# Tuning a nanobody against a TrkA family protein

The target is a TrkA family potassium uptake protein from the Terrabacteria group, possibly just one domain of it.

Target sequence: MSQSLYILVVGCGRLGAALANRLSQLGHSVVVVDINEAAFRALSSDFGGFQQVGDAAELSVLRQADIHRADALLAVTGEDTLNLMVAQVARMVFQVSYRYRLADSLWIFVAR

Starting nanobody: EVQLVESGGGLVQAGGSLRLSCVASGITVADEALAWYRQPPGNERDWVATIVEDLIKYADSVKGRFTVSRDNAKNTLYLQMNSLEPEDTATYYCWDLFTMIWGQGTLVTVSS

Folding the sequences together gives this model.
Amino acid sequence: MSQSLYILVVGCGRLGAALANRLSQLGHSVVVVDINEAAFRALSSDFGGFQQVGDAAELSVLRQADIHRADALLAVTGEDTLNLMVAQVARMVFQVSYRYRLADSLWIFVAR
Amino acid sequence: EVQLVESGGGLVQAGGSLRLSCVASGITVADEALAWYRQPPGNERDWVATIVEDLIKYADSVKGRFTVSRDNAKNTLYLQMNSLEPEDTATYYCWDLFTMIWGQGTLVTVSS
Repeated sequence: MSQSLYILVVGCGRLGAALANRLSQLGHSVVVVDINEAAFRALSSDFGGFQQVGDAAELSVLRQADIHRADALLAVTGEDTLNLMVAQVARMVFQVSYRYRLADSLWIFVAR
Repeated sequence: EVQLVESGGGLVQAGGSLRLSCVASGITVADEALAWYRQPPGNERDWVATIVEDLIKYADSVKGRFTVSRDNAKNTLYLQMNSLEPEDTATYYCWDLFTMIWGQGTLVTVSS
């Protein structure tokens, strides 16, 4: 990928923060969503993206994060049911997307 | 150009061990989010394991038998497979999240 993408990371635990930090370092526009504001402490001091406090089970939270304009979405929370719900929303929004599994309930959706 | 090249597959008796290698070029494995997948004959690709920084996750079917590691000096990802079973028979692939690149695969056949 040679250009800046808009990437939504849902979940800011250890894995979500590691992915968000690296995507920001690569020059992408990153929005990280977590219900717990304290989770954002895992982001590096040079993280250049945005942090959004909210419950990703609420569709309004995903809309506020501009999910319909995202080039990719990572459903990487610590809650399997939430990851499944977010994954279903991402499938509807992207329609024609690539899906990659990072664990039993952890998913990456890529537009295009 | 980013490339991932798997090697180390072959024929092994049940209960045996193999170590697979994935040599990377164009990326630094220490900085990537990498995964092993496998495709059993006649089936879809299944997720096996993921490594991001020091976080490692395994599919339930391989926990305790498979181990992922890196050699940063050789820019190589490894999959150590112990206590192999006929159900582990598959073509094994490495995959990089940030580039979306797959390797060509290496065939592992476990005979009973």

Numbering is sequential along each chain and follows no antibody scheme. Nothing here was measured in a lab: both the structures and the effects of mutations are computed.

The nanobody sits across a helical face of the target and the strands beside it. On the helical side, its CDR1 reaches target Arg22, CDR2 meets Arg14 and Leu15, and Phe98 of CDR3 lies against Leu19, Arg22, Leu23 and Leu26. On the strand side, binder Tyr37, Trp47 and Thr50 form hydrogen bonds to the backbone of target Arg101 and Leu102. Binder Trp95, Met100 and Trp102 gather around target Tyr100.

Each step mutates the template, meaning the best design so far, and is compared with it.

## Step 1: D31L

The predicted consequence of D31L is stronger binding. In CDR1, Asp31 meets target Arg22 through a backbone hydrogen bond, with no salt bridge. Leu31 instead rests against the arginine. Arginine has a long hydrocarbon stem beneath its charged tip, which probably makes leucine a useful neighbor. D31L enters the template.

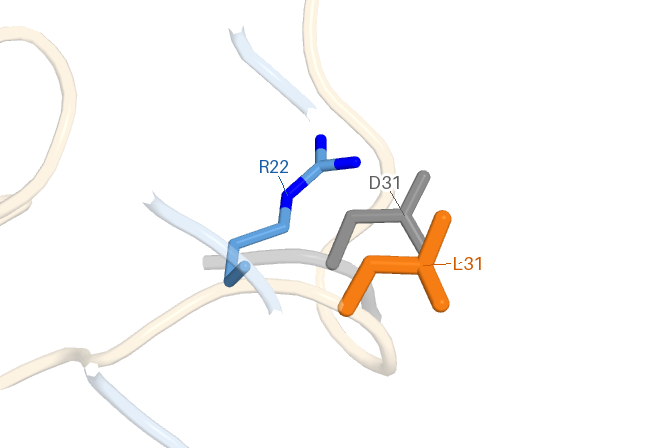
D31L beside target Arg22, with the old side chain in gray, the new one in orange and the target in blue. In every panel, a dashed line is a polar contact in that particular model; some don't hold up in repeat predictions, and the text doesn't count them.

## Step 2: W95I

Under W95I, predicted binding is far worse. Trp95 in CDR3 touches Tyr100 and Ile108 on the target's strands, and with isoleucine there the model cannot place the nanobody reliably. Both residues are hydrophobic, so the likely loss is the reach and broad, flat face of the indole ring. Trp95 stays.

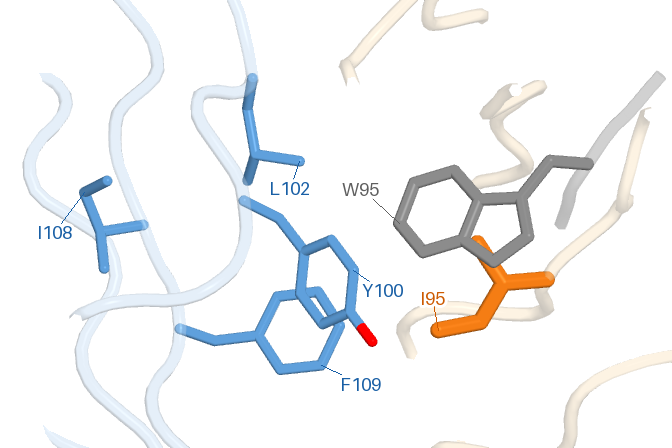
W95I with target Tyr100, Leu102, Ile108 and Phe109.

## Step 3: L97F

The model says L97F weakens the interface. Leu97, also in CDR3, fits against target Leu102 and Ile108. Phenylalanine keeps Ile108 and reaches Leu19, Leu23 and Leu74, but gives up Leu102. Touching more residues does not guarantee a better fit, and the ring may simply be the wrong shape here. Leu97 stays.

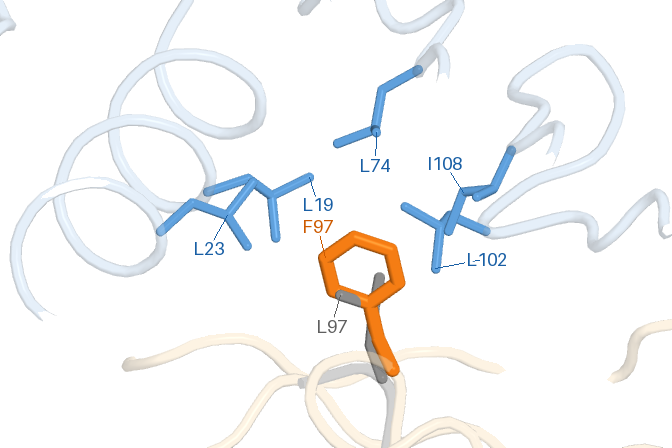
L97F among target Leu19, Leu23, Leu74, Leu102 and Ile108.

## Step 4: F98V

F98V is expected to weaken binding. The binder's Phe98 covers a helical patch formed by target Leu19, Arg22, Leu23 and Leu26. With valine, no dependable binding arrangement emerges, plausibly because such a short side chain cannot span the patch. The template is unchanged.

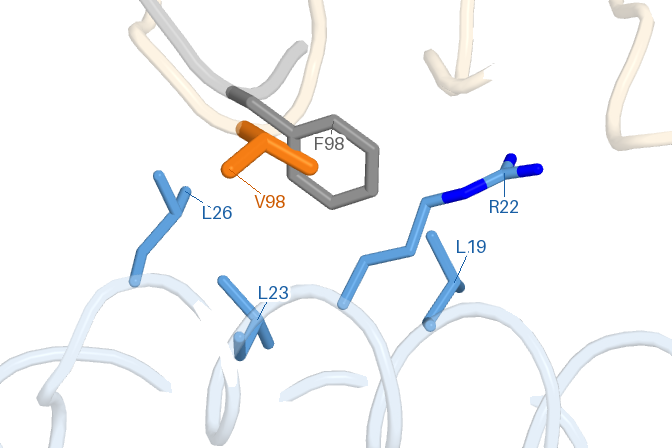
F98V with target Leu19, Arg22, Leu23 and Leu26.

## Step 5: L55D

Under L55D, modelled binding is worse. Leu55 in CDR2 lies against target Arg14 and Leu15, while aspartate only grazes them. An acid beside an arginine looks attractive, but no salt bridge appears to compensate for the lost nonpolar contact. Leu55 stays.

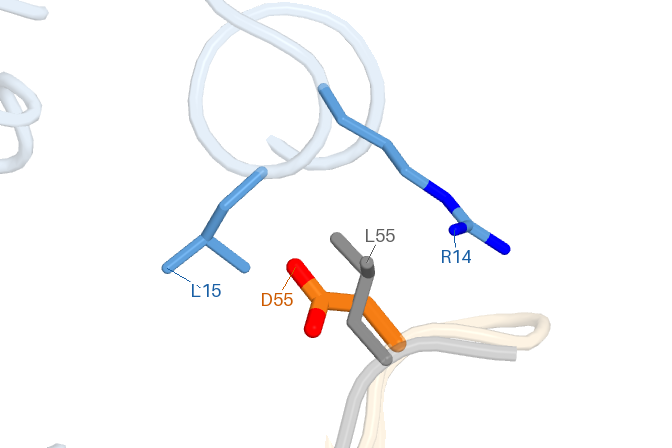
L55D beside target Arg14 and Leu15.

## Step 6: F98L

The model says F98L gives a weaker interface. Leucine at binder position 98 still meets target Arg22, Leu23 and Leu26, but misses Leu19. Together with the valine result, this suggests that being hydrophobic is not enough and that the patch needs the breadth of the ring. Phe98 stays.

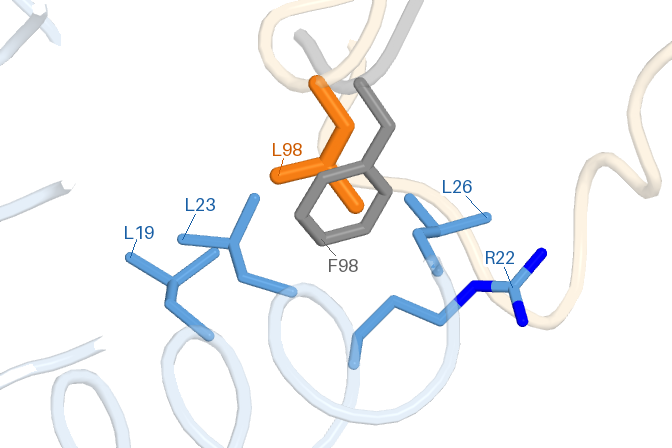
F98L against target Leu19, Arg22, Leu23 and Leu26.

## Step 7: K57Y

The predicted consequence of K57Y is much stronger binding. In the current template, Lys57 of CDR2 touches only target Ala103. Tyrosine keeps that contact and adds Leu15 and Leu106, spanning helix and strand. These nonpolar neighbors probably suit an aromatic ring much better than a charged lysine. K57Y joins D31L in the template.

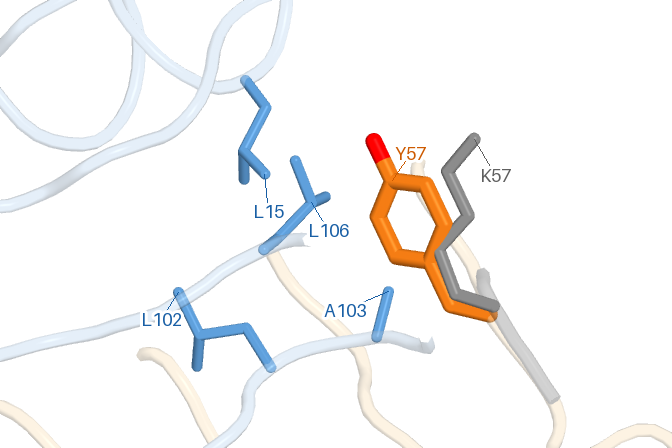
K57Y with target Leu15, Leu102, Ala103 and Leu106.

## Step 8: L31Y/E53L/L55Y/M100F

Under L31Y/E53L/L55Y/M100F, predicted binding is far worse. Binder Tyr31 keeps the backbone hydrogen bond to target Arg22 that Leu31 also makes in this template, but loses leucine's close packing. Leu53 touches target Ala18, as the glutamate does. Tyr55 holds target Arg14 but loses Leu15, and Phe100 adds target Val110 to methionine's contact with Tyr100.

The losses at positions 31 and 55 are plausible causes, though no single mutation can be blamed. None is kept.

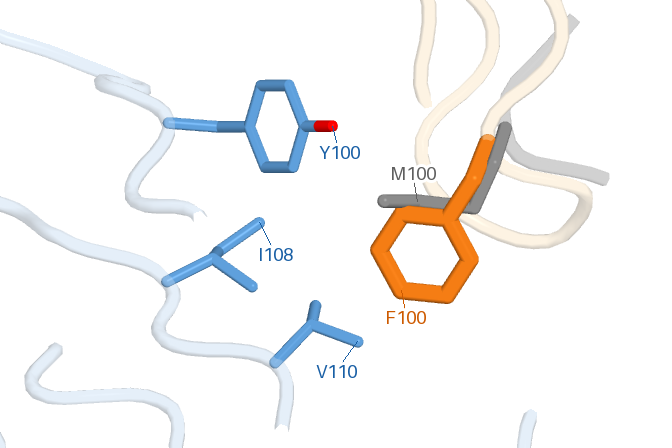
M100F with target Tyr100, Ile108 and Val110.

## Step 9: L55E

The model says L55E greatly weakens the interface. Glutamate is longer than the aspartate tried earlier, and it both touches target Arg14 and forms a salt bridge with it. However, it loses the contact that binder Leu55 makes with target Leu15. An ion pair seems a poor trade for covering that leucine. Leu55 stays.

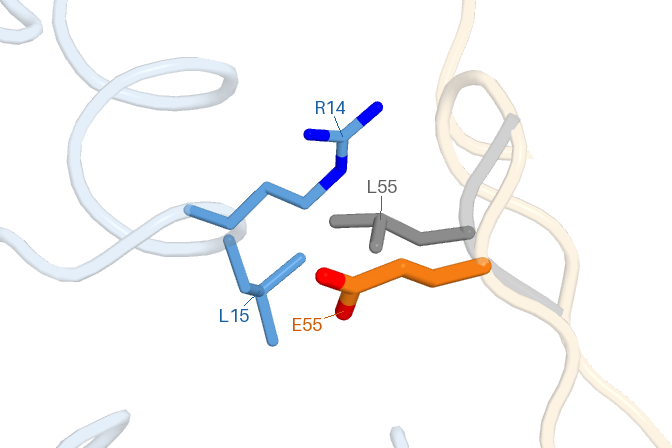
L55E beside target Arg14 and Leu15.

## Step 10: L55F/Y57D/L97W/F98I

L55F/Y57D/L97W/F98I is expected to weaken binding sharply. The model finds no reliable placement, so the new contacts cannot be read. In CDR2, both Leu55 and Tyr57 are removed from target Leu15, one of them replaced by an acid. In CDR3, a bulky tryptophan replaces the leucine facing target Leu102 and Ile108, and position 98 loses its ring. Any of these could contribute, and all are discarded.

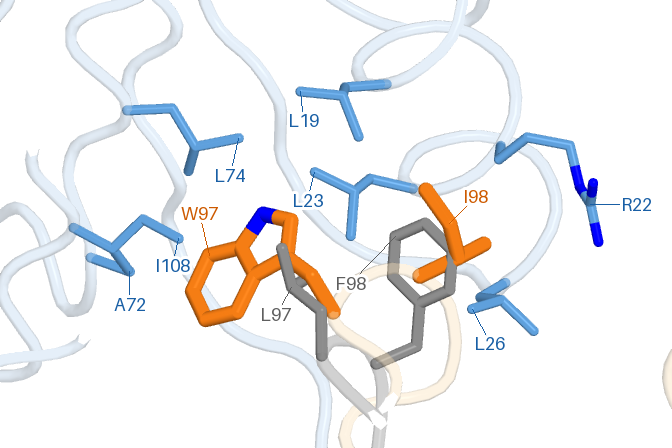
L97W/F98I with target Leu19, Arg22, Leu23, Leu26, Leu74 and Ile108.

## Step 11: A33P

Under A33P, modelled binding is worse. Ala33 in CDR1 only brushes target Leu19. Proline sits more firmly against it, and binder Met100 gains contact with target Val110, so the contacts do not explain the decline. Proline restricts the backbone and lacks an amide hydrogen, which might disturb the end of the loop. Ala33 stays.

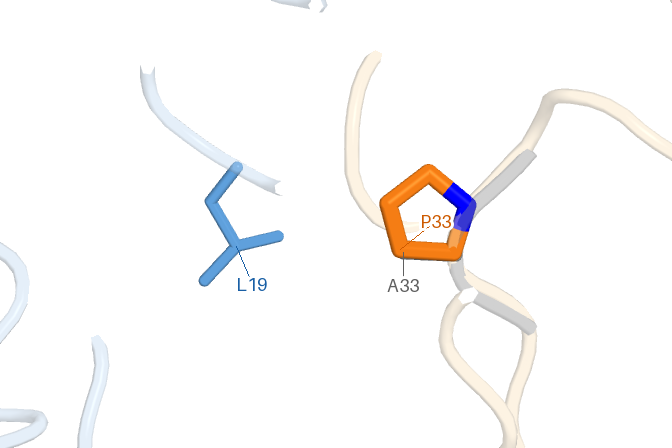
A33P beside target Leu19.

## Step 12: F98D

The model says F98D weakens the interface severely. Binder Asp98 forms a salt bridge with target Arg22 and still touches Leu26, but abandons Leu19 and Leu23. Elsewhere, binder Met100 shifts from target Tyr100 to Val110, while binder Tyr37 picks up Tyr100. As at position 55, pairing with an arginine apparently cannot repay the loss of hydrophobic cover. Phe98 stays.

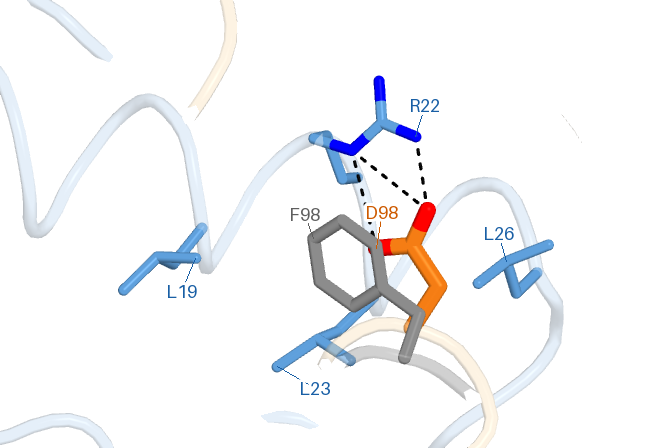
F98D with target Leu19, Arg22, Leu23 and Leu26.

## Step 13: V29I/T50S/I56T/T99Y

The predicted consequence of V29I/T50S/I56T/T99Y is stronger binding. Binder positions 29 in CDR1 and 56 in CDR2 have no consistent target contact before or after. Ser50 keeps threonine's hydroxyl group and preserves both the packing against target Leu102 and the hydrogen bond to its backbone. In CDR3, Tyr99 lightly brushes target Arg22 and Leu26, where threonine has no lasting contact. Binder Met100 also gains target Val110.

These small shifts do not reveal which mutation helps. All four enter the template.

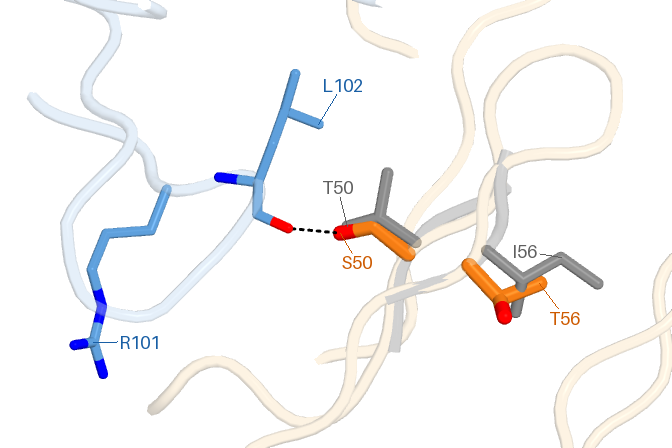
T50S/I56T with target Arg101 and Leu102.

## Step 14: Y99D

Under Y99D, predicted binding is worse. Aspartate loses the light touch of binder Tyr99 on target Arg22 and Leu26, and binder Leu97 slips off target Leu102. Tyrosine may help hold CDR3 in place, or the new charge may unsettle it. This favors tyrosine over aspartate without proving that T99Y drove the previous gain. Tyr99 stays.

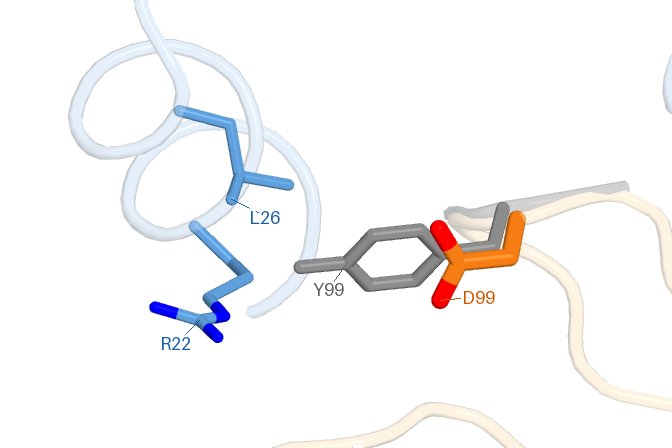
Y99D near target Arg22 and Leu26.

## Step 15: L55E

The model says L55E greatly weakens the interface on the updated template too. Binder Glu55 again pairs with target Arg14 and loses Leu15. This time binder Asp54 also loses its own salt bridge to Arg14, and Tyr57 loses target Leu15. The adjacent acids may be competing for one arginine while the leucine is left less covered. Leu55 stays.

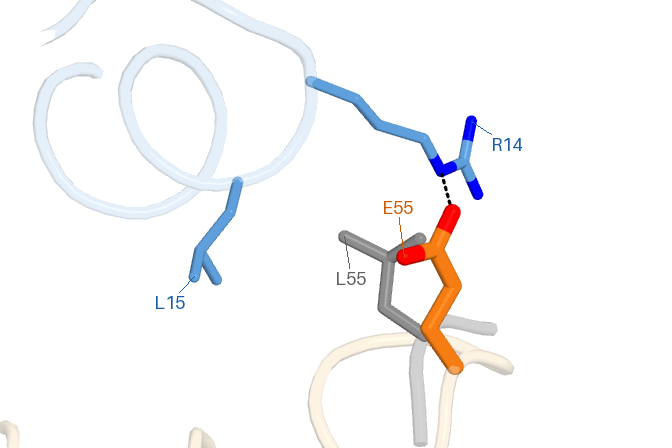
L55E with target Arg14 and Leu15.

## Step 16: S50F/E53F/Y58W/F98Y

S50F/E53F/Y58W/F98Y is expected to weaken binding. Binder Phe50 retains the packing and hydrogen bond with target Leu102 and adds Leu15. Phe53 still touches target Ala18, position 58 remains without a lasting contact, and Tyr98 covers the same patch as phenylalanine.

Elsewhere, binder Trp95 gains target Leu102, and Leu97 gains Leu19. However, binder Leu31 loses its backbone hydrogen bond to target Arg22, Trp47 loses Asp104, and Val52 loses Leu15. The added bulk may displace neighbors, but the individual effects cannot be separated. The template is unchanged.

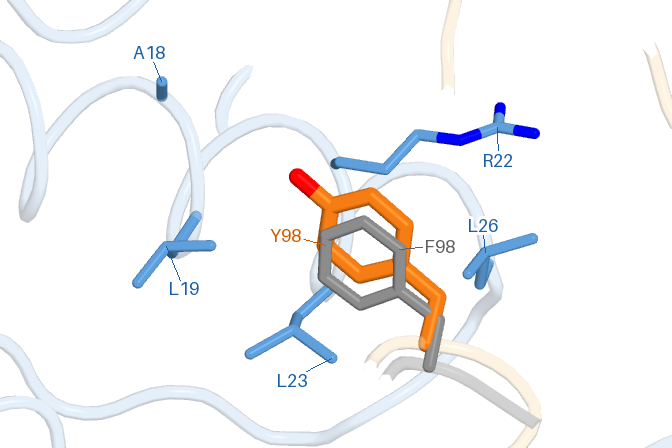
F98Y with target Ala18, Leu19, Arg22, Leu23 and Leu26.

## Step 17: V52I

Under V52I, modelled binding is worse. Valine and isoleucine at this CDR2 position both rest against target Leu15, so the contacts offer no explanation. The extra carbon may crowd an already snug spot. Val52 stays.

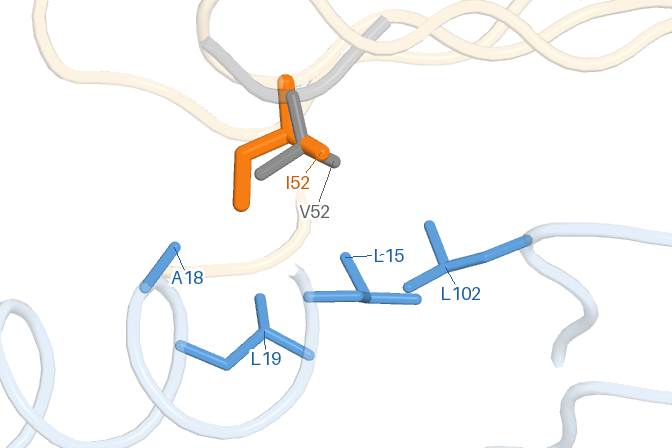
V52I with target Leu15, Ala18, Leu19 and Leu102.

## The final design

The best design is the template from step 13, carrying V29I/D31L/T50S/I56T/K57Y/T99Y. Its interface is modelled with confidence, and it is predicted to bind far better than the starting nanobody.

Final sequence: EVQLVESGGGLVQAGGSLRLSCVASGITIALEALAWYRQPPGNERDWVASIVEDLTYYADSVKGRFTVSRDNAKNTLYLQMNSLEPEDTATYYCWDLFYMIWGQGTLVTVSS

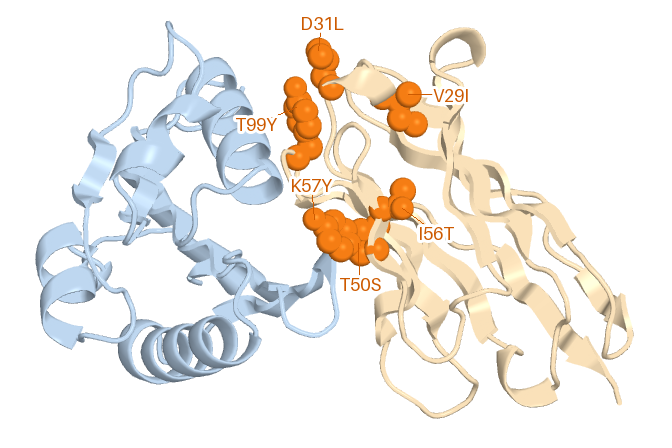
The final complex, with the target in pale blue, the binder in pale orange and the side chains that differ from the start as orange spheres.

## What this target wants

The predictions favor well-fitted hydrophobic side chains. In CDR3, that means a broad tryptophan at 95 against target Tyr100 and Ile108, leucine at 97 against Leu102 and Ile108, and phenylalanine at 98 across Leu19, Arg22, Leu23 and Leu26. At neighboring position 99, tyrosine fares better than aspartate.

In CDR2, they favor covering target Leu15 with Val52, Leu55 and Tyr57. That tyrosine, which also reaches target Ala103 and Leu106, gives the largest predicted gain from a single mutation. In CDR1, leucine at 31 suits target Arg22 better than aspartate does.

The final model also has hydrogen bonds from binder Tyr37 and Ser50 to the target's strand backbone, and salt bridges from binder Glu32 to target Arg22 and from Asp54 to Arg14. No step isolates their value.

The predictions argue against shrinking positions 95 or 98, enlarging 52 or 97, and putting proline at 33. They also disfavor acids at 55 and 98: even when these pair with a target arginine, the nonpolar contact they replace appears to be worth more.